Interviewer: Which surface of this target, a FixH family protein from Bacillaceae, does the nanobody cover? Here are the starting sequences, each numbered sequentially.

Target: MKKMNRWIPFLIMTIALTACGDREQHAEHKEKKEVSTEMLEVQLHGPDTLVKSETGHFEAVVIQGDEKVEDAEEVEFEIWLEGAKETSINLEAENEGNGVYSVKHSFEQEGEYIVQSHVTARDMHTMPTKKVIVSNE

Nanobody: QVQLQESGGGLVQAGGSLRLSCAGSGRFSEALQTAWFRQAPGKEREFVSSINWEGNQQVYRDSVKGRFTIARDNAANAVYLQMNSLKPEDTAVYYCAASFSSDRVFYWGQGTQVTVSS

Here is the predicted structure of the unmutated complex.
């Protein structure tokens, strides 16, 4: 939790200045924020199999280094029946916090589907996929 | 250890194409991420593209998305960057890089110059 640094009137500068730890604080808070990698990574989660009409929950976990990316510019899920990408649908993801972006979707026709997340964040773009097998029972 | 050698750079007119190659040796086949970075004169090195070991997650800098394609051939210990529709602002030294496990430390090649003339 970040405390707002208070503007200190220049009155007893000797007192306020000598008691002010703000200079030490800025030196100590310049920790190594960046790990050596700056690449965006997306972990695409969801069920591998569903029964027709069952609701699937799909998540994209967006990470940059050790940071959970909570401010992605765009996260969409594209879903299509394998071999028929021209009939794909696009779903805007909900931002769940902690780097998690999710959609819910029910499949009304059995088959093998591709679920692809489209993630734009930190001036980067990535589009991982996973397969979902939807059966009648 | 890992050794990386870039090739395929050169001079090309705007709108042209180049294909960069990165040949790896040593533990290159174990790299969890391989990437291309670039550095223009007077600028900091910037990320261009990366690809994971499985080859199923490619990441692109927004300014190159749709123009550049990264590919990885683990059997050949190689990574490629196909660069199409090149612009003068793509002029830079391009570096191949690899990272392993949670080290998140990149090992770098020597770089290859790409120059795009207007």
């Amino acid at each position: 939790m970040k405390k707002m640094n208070r503007w200190i009137p220049f009155l007893i500068m000797t007192i306020a200045l000598t008691a002010c730890g703000d200079r030490e604080q800025h030196a100590e808070h310049k920790e190594k924020k960046e790990v050596s990698t700056e690449m965006l990574e997306v972990q695409l989660h969801g069920p591998d199999t569903l029964v027709k009409s069952e609701t699937g929950h799909f998540e994209a976990v967006v990470i940059q280094g050790d940071e959970k990316v909570e401010d992605a510019e765009e996260v969409e899920f594209e879903i299509w029946l394998e071999g028929a990408k021209e009939t794909s649908i696009n779903l805007e993801a909900e931002n769940e916090g902690n780097g998690v972006y999710s959609v819910k979707h029910s499949f009304e026709q059995e088959g093998e589907y591709i679920v692809q997340s489209h993630v734009t964040a930190r001036d980067m773009h990535t589009m991982p996929t996973k397969k979902v097998i939807v059966s009648n029972e | 250890q890992v050794q990386l050698q870039e090739s395929g750079g050169g001079l090309v007119q705007a709108g042209g194409s180049l294909r960069l190659s990165c040949a790896g040796s040593g533990r290159f086949s174990e790299a969890l991420q391989t990437a291309w970075f670039r550095q223009a004169p007077g600028k900091e090195r910037e990320f261009v593209s990366s690809i994971n070991w499985e080859g199923n997650q490619q990441v692109y800098r927004d300014s190159v998305k749709g123009r550049f394609t990264i590919a990885r051939d683990n059997a050949a210990n190689a990574v490629y960057l196909q660069m199409n529709s090149l612009k003068p602002e793509d002029t830079a030294v391009y570096y191949c890089a690899a990272s392993f496990s949670s080290d998140r430390v990149f090992y770098w090649g020597q770089g290859t110059q790409v120059t795009v003339s207007s």

Designer: It covers the target's loop from S36 to L40, the strand that follows, and the stretch from D123 to T126. The binder's Q33, F47, S50 and F106 gather around target M39, while its Q58, Y60 and D62 hydrogen-bond along the second stretch. All structures and changes in binding here are computed, not measured.

Interviewer: The first round makes E54D in CDR2. What happens?

Designer: The modelled interface improves, and this becomes the parent. Neither acidic side chain holds a steady contact with the target. The pose shifts and binder D62 gains packing against target M124, so the benefit is probably indirect.

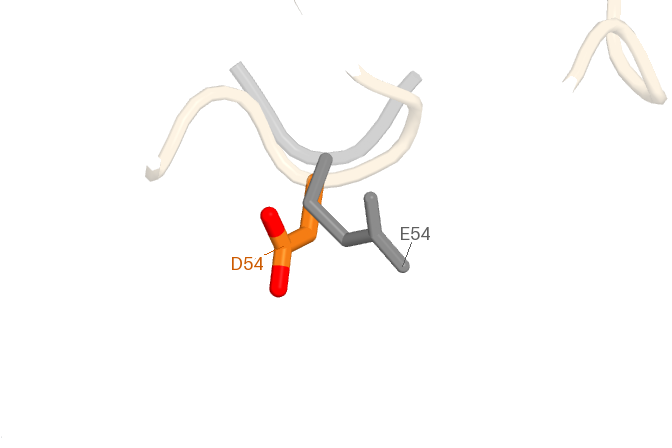
E54D, with no target residue near enough to draw; close-ups show old side chains in gray, new ones in orange and target residues in blue. Each close-up shows one of several predicted models, with close polar atoms joined by dashes; the text counts only contacts that most of the models share.

Interviewer: What about N56T/R104K/F106Y, spanning CDR2 and CDR3?

Designer: Predicted affinity decreases sharply. Threonine loses N56's hydrogen bonds to target T129. Lysine trades R104's salt bridge with target E41 for one with D66, and tyrosine keeps M39 but loses F106's backbone bond to E34. These conservative substitutions may cost too many polar links together.

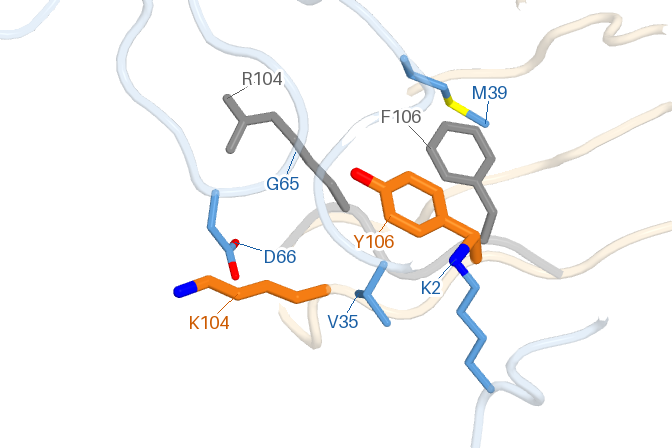
R104K and F106Y with target V35, M39, G65 and D66.

Interviewer: And N56T/S101G/F106Y, which includes another CDR3 position?

Designer: This is expected to be a weaker binder. The bonds to target T129 go again, and the shifted pose breaks the salt bridge from binder R104 to E41. Y106 gains hydrogen bonds to target E38 and the M39 backbone, apparently without compensating. Position 101 makes no lasting contact either way.

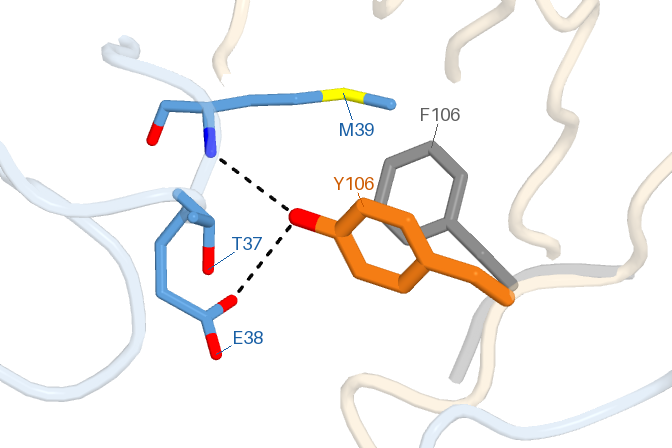
F106Y beside target T37, E38 and M39.

Interviewer: What does Y107L do alone in CDR3?

Designer: Predicted affinity is essentially unchanged, so the parent stays. Tyrosine packs against and hydrogen-bonds to target K33, while leucine holds no contact. That link therefore seems dispensable.

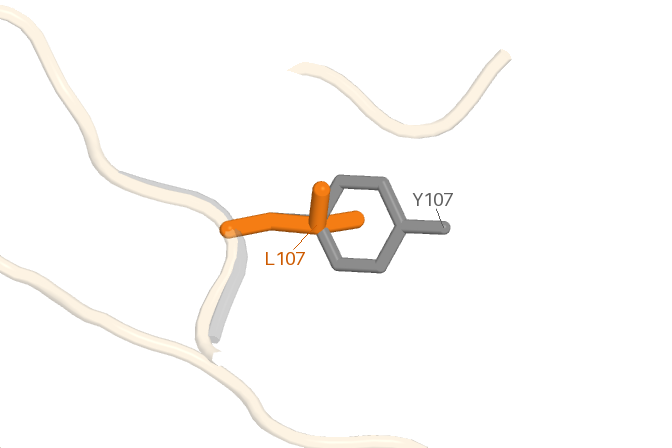
Y107L, with no target residue close enough to draw.

Interviewer: How does V59A/F106L/Y107K fare?

Designer: It is predicted to weaken binding greatly, and no reliable pose emerges. The parent's V59, in CDR2, nestles against target L40, M124 and T126, and F106 against S36 and M39. Shrinking both could strip away hydrophobic contact, while lysine could bring a like charge near target K33.

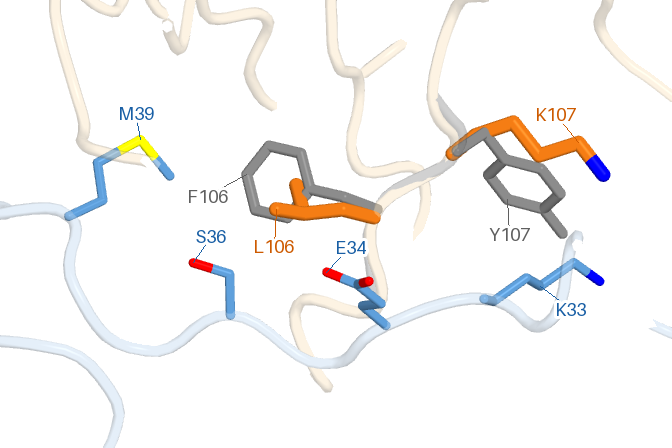
F106L and Y107K with target K33, E34, S36 and M39.

Interviewer: What follows from D103S in CDR3?

Designer: The modelled interface deteriorates. Aspartate only grazes target V35, and serine has no steady partner. The pose moves, but so slight a contact does not explain the loss.

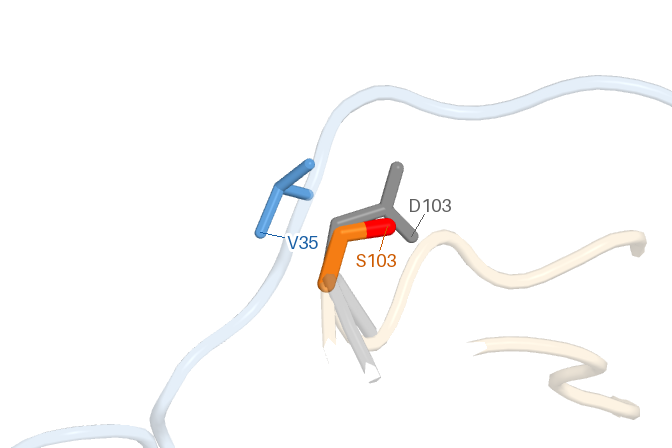
D103S near target V35.

Interviewer: Suppose two aromatics go in, with S50W/R104Y?

Designer: Predicted affinity falls steeply, leaving the pose uncertain. The small S50 in CDR2 lies against target M39, where tryptophan may not fit. Tyrosine also cannot make R104's salt bridge to target E41. The two effects cannot be separated here.

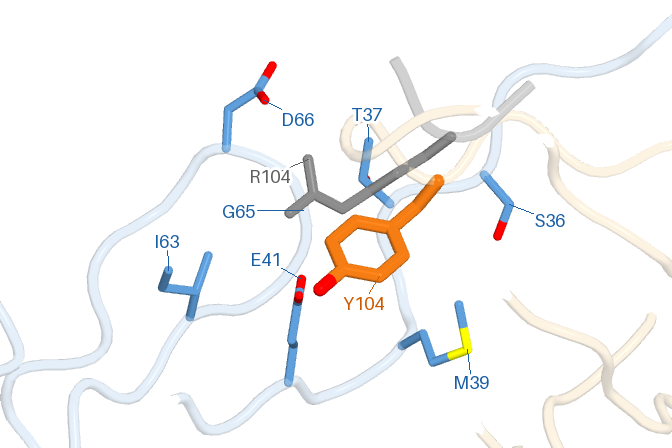
R104Y with target M39, E41, G65 and D66.

Interviewer: And N56R/Q57K/V59Y, all in CDR2?

Designer: That is expected to be a far weaker binder, with no dependable placement. In the parent, N56 bonds to target T129, Q57 bonds to the V42 backbone, and V59 sits between L40 and M124. Longer or bulkier side chains plausibly disrupt that close fit.

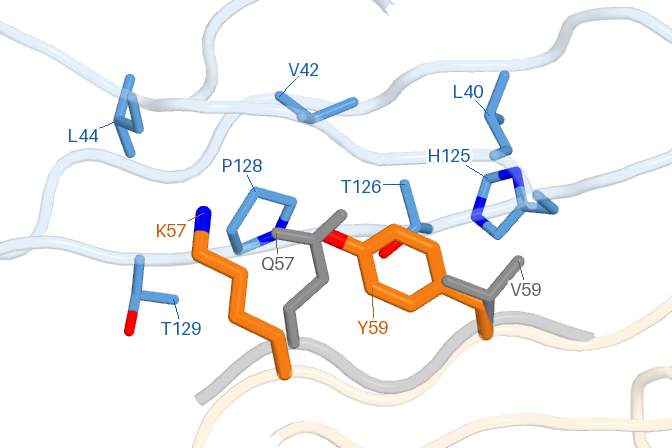
Q57K and V59Y with target L40, V42, T126 and P128.

Interviewer: What about just V59I?

Designer: The modelled interface deteriorates severely, and the binder has no convincing pose. Isoleucine adds only one methylene to the valine that meets target L40, M124 and T126. With this substitution isolated, I infer a tight spot where shape matters as well as hydrophobicity.

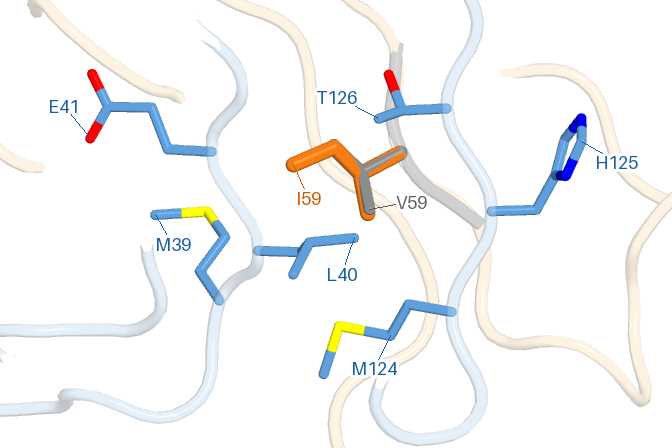
V59I among target L40, M124 and T126.

Interviewer: Where does Q33T/V105P/F106K lead, in CDR1 and CDR3?

Designer: Predicted binding stays about level, and the parent is retained. Binder T33 still touches target M39, and proline at 105 meets T37 and M39 where valine met K33. Lysine loses F106's contacts, while binder S50 leaves M39 and R104 loses its salt bridge. The new packing may offset those losses.

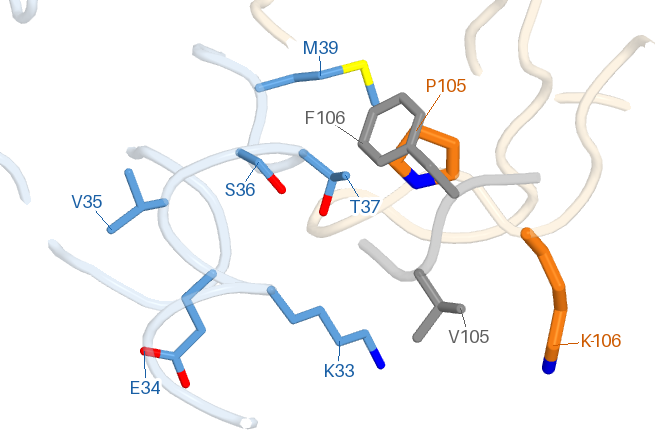
V105P and F106K along target K33 to M39.

Interviewer: How about S50A/R104L?

Designer: The pair is predicted to weaken binding markedly, with no trustworthy pose. Alanine removes a hydroxyl beside target M39. Leucine cannot reproduce arginine's salt bridge to E41 or its bond to the target's G65 backbone. Either could contribute, and bulk at 50 is an unlikely cause.

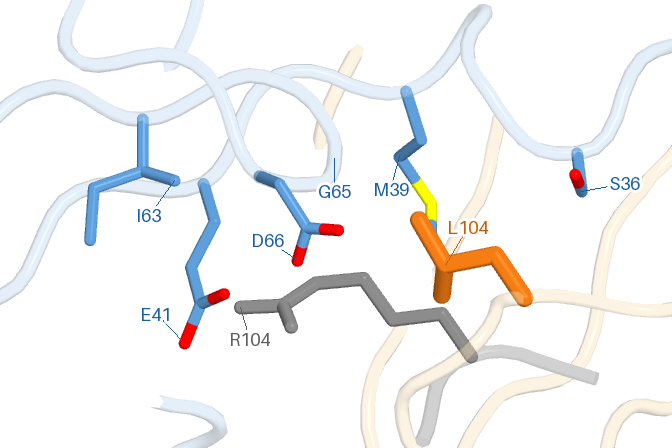
R104L with target M39, E41, G65 and D66.

Interviewer: What comes of Q57N/Q58M in CDR2?

Designer: Predicted affinity decreases greatly, and the placement is unresolved. Q57 lies against target E41 and V42, and the shorter asparagine may not reach the V42 backbone. Q58 bonds to target T126 through its own backbone, which methionine retains, so its role is less clear.

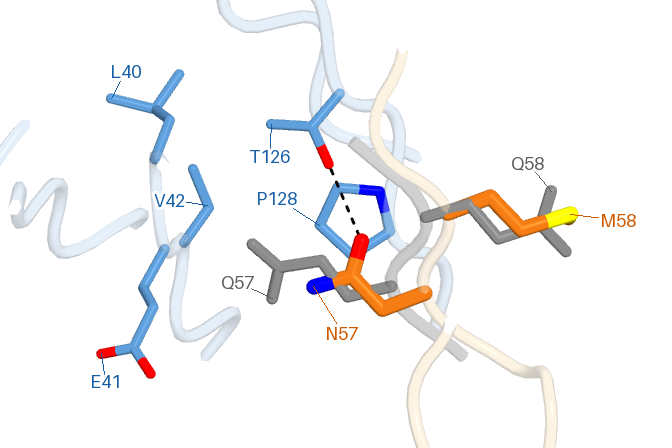
Q57N and Q58M with target E41, V42 and T126.

Interviewer: And S50T/N56Y/R104Y?

Designer: The modelled interface gets worse. T50 keeps contact with target M39, and Y104 joins it there, giving up the E41 salt bridge. Y56 merely brushes target T129. Binder Y60 and K65 gain contacts, but Q33 leaves M39 and Q57 loses its packing on V42, perhaps tipping the balance.

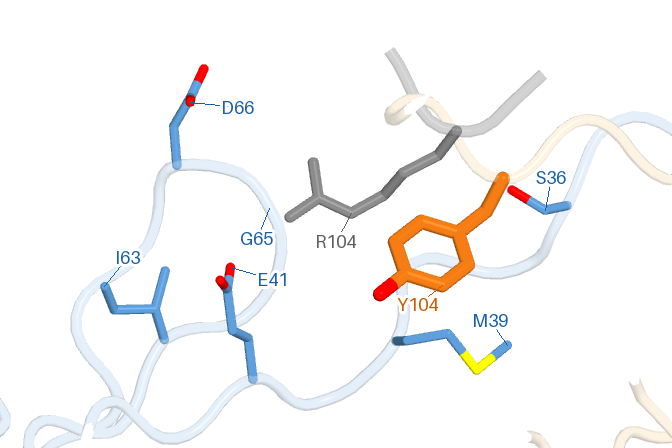
R104Y with target S36, M39 and E41.

Interviewer: What does F106P/Y107F do to CDR3?

Designer: It yields what is expected to be a weaker binder. Proline, which has no backbone NH, keeps target S36 but loses the E34 bond and M39. F107 loses target K33. Framework F37 reaches M39 in the shifted pose, but S50 leaves it and R104's salt bridge breaks, so the rearrangement may be the cost.

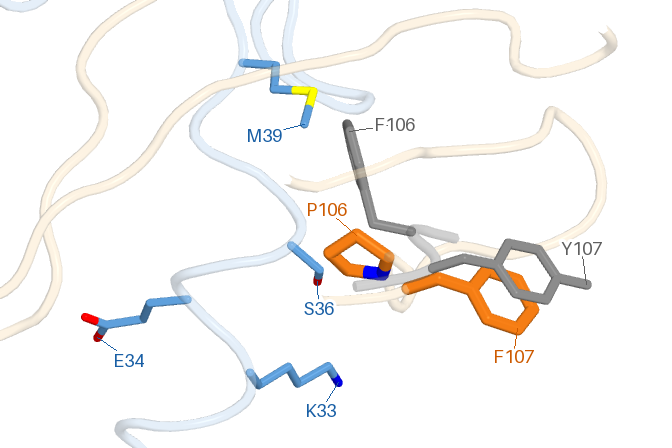
F106P and Y107F with target K33, E34, S36 and M39.

Interviewer: How does S50L/F106G turn out?

Designer: Predicted affinity drops heavily, and no credible pose remains. Both positions touch target M39 in the parent. Leucine may crowd it from one side while glycine removes the ring from another, though neither is tested alone.

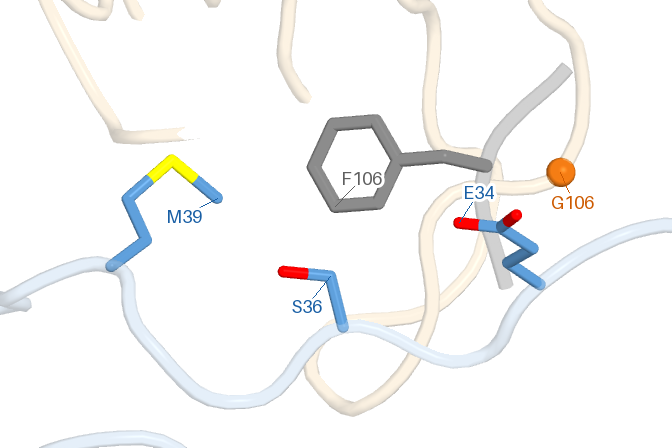
F106G with target E34, S36 and M39.

Interviewer: And S50G/G55I/R104Y?

Designer: This is predicted to strengthen binding greatly, and it becomes the parent. G50 hardly touches target M39, while Y104 lies against E38 and M39. I55, in CDR2, packs against target E41 where glycine had no steady contact. As the pose shifts, binder V59 gains M39, Q57 gains T126, and D62 eases away from the like charge of D123. Binder F106 loses M39, and D62 loses M124.

Interviewer: Can any one substitution take the credit?

Designer: No. R104Y also appears in losing designs, with tryptophan or threonine at 50. Glycine may make room for closer packing around target M39, with isoleucine adding contact nearby, but that is an inference.

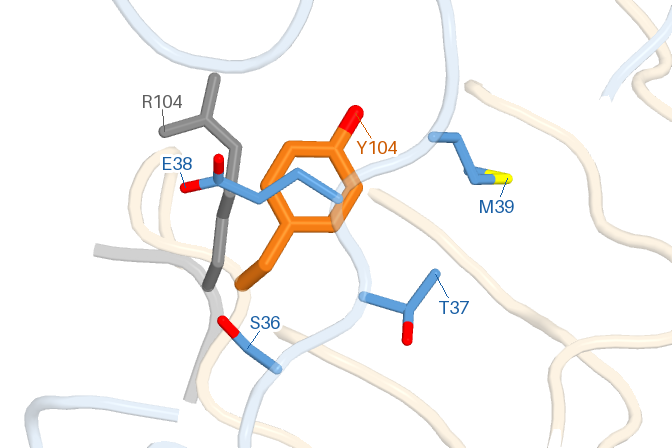
R104Y with target S36, T37, E38 and M39.

Interviewer: On that parent, what does I51M/Q57S/F106I do?

Designer: The modelled interface deteriorates badly. Serine loses Q57's bond to the target's V42 backbone and most of its packing on V42, T126 and P128, which seems the likeliest cause. Position 51 in CDR2 only skims M39 either way. I106 meets target K33 and binder D62 gains H125, but Y104 loses E38.

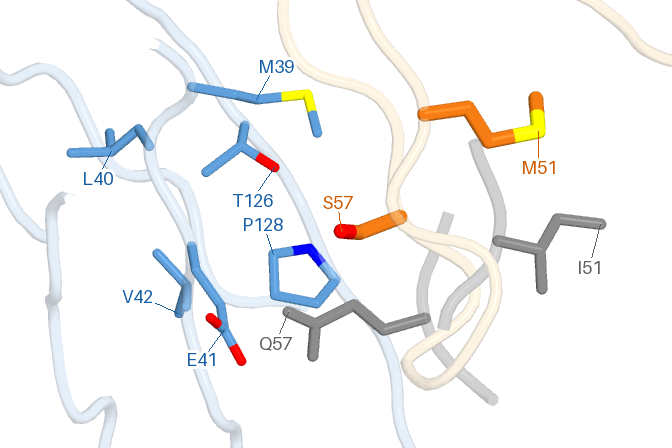
I51M and Q57S with target M39, V42, T126 and P128.

Interviewer: And F106Y/Y107W?

Designer: Predicted affinity increases, and both substitutions are kept. The contacts do not explain why: either ring at 106 just grazes target T37, and neither residue at 107 holds a steady contact.

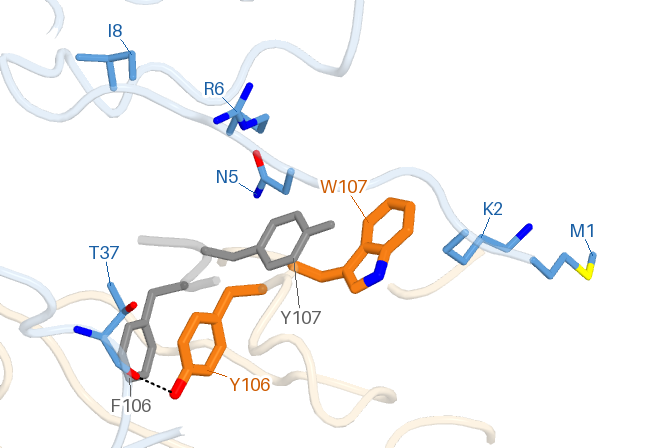
F106Y and Y107W with target T37 and N-terminal residues including K2 and R6.

Interviewer: Which design is best overall?

Designer: That one, carrying S50G/E54D/G55I/R104Y/F106Y/Y107W. It is expected to be a far stronger binder than the start, and its modelled interface is confident.

Final sequence: QVQLQESGGGLVQAGGSLRLSCAGSGRFSEALQTAWFRQAPGKEREFVSGINWDINQQVYRDSVKGRFTIARDNAANAVYLQMNSLKPEDTAVYYCAASFSSDYVYWWGQGTQVTVSS

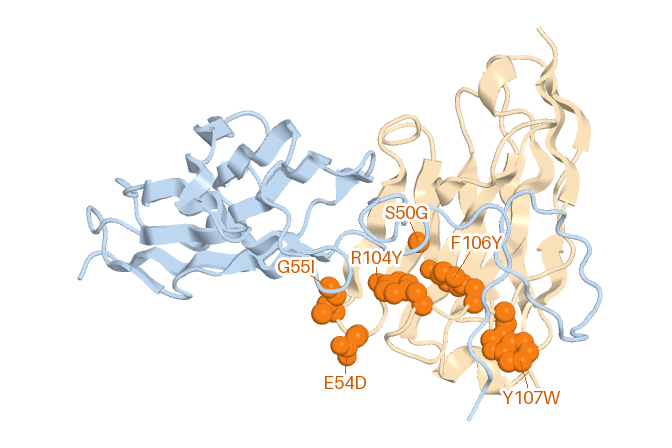
The final complex, with the target pale blue, the binder pale orange and side chains that differ from the start as orange spheres.

Interviewer: So what does this target want from a binder?

Designer: The predictions favor enclosing target M39 with uncharged side chains, here the binder's Q33, F47, V59 and Y104. Valine suits 59, where it also meets target L40 and M124. Glutamine suits 57, reaching the V42 backbone, and every design that replaces it loses ground. Binder Q58, Y60 and D62 supply backbone hydrogen bonds to target T126, H125 and D123, with framework F37 against T37 and K65 against H125.

Glycine at 50, isoleucine at 55 and tyrosine at 104 are favored as a set, even without the salt bridge to target E41. Aspartate at 54 and the aromatic pair at 106 and 107 help for less obvious reasons. The predictions argue against enlarging 59 or replacing D103 with serine and, more tentatively because those substitutions come in groups, against bulk at 50, shortening 57 or replacing N56.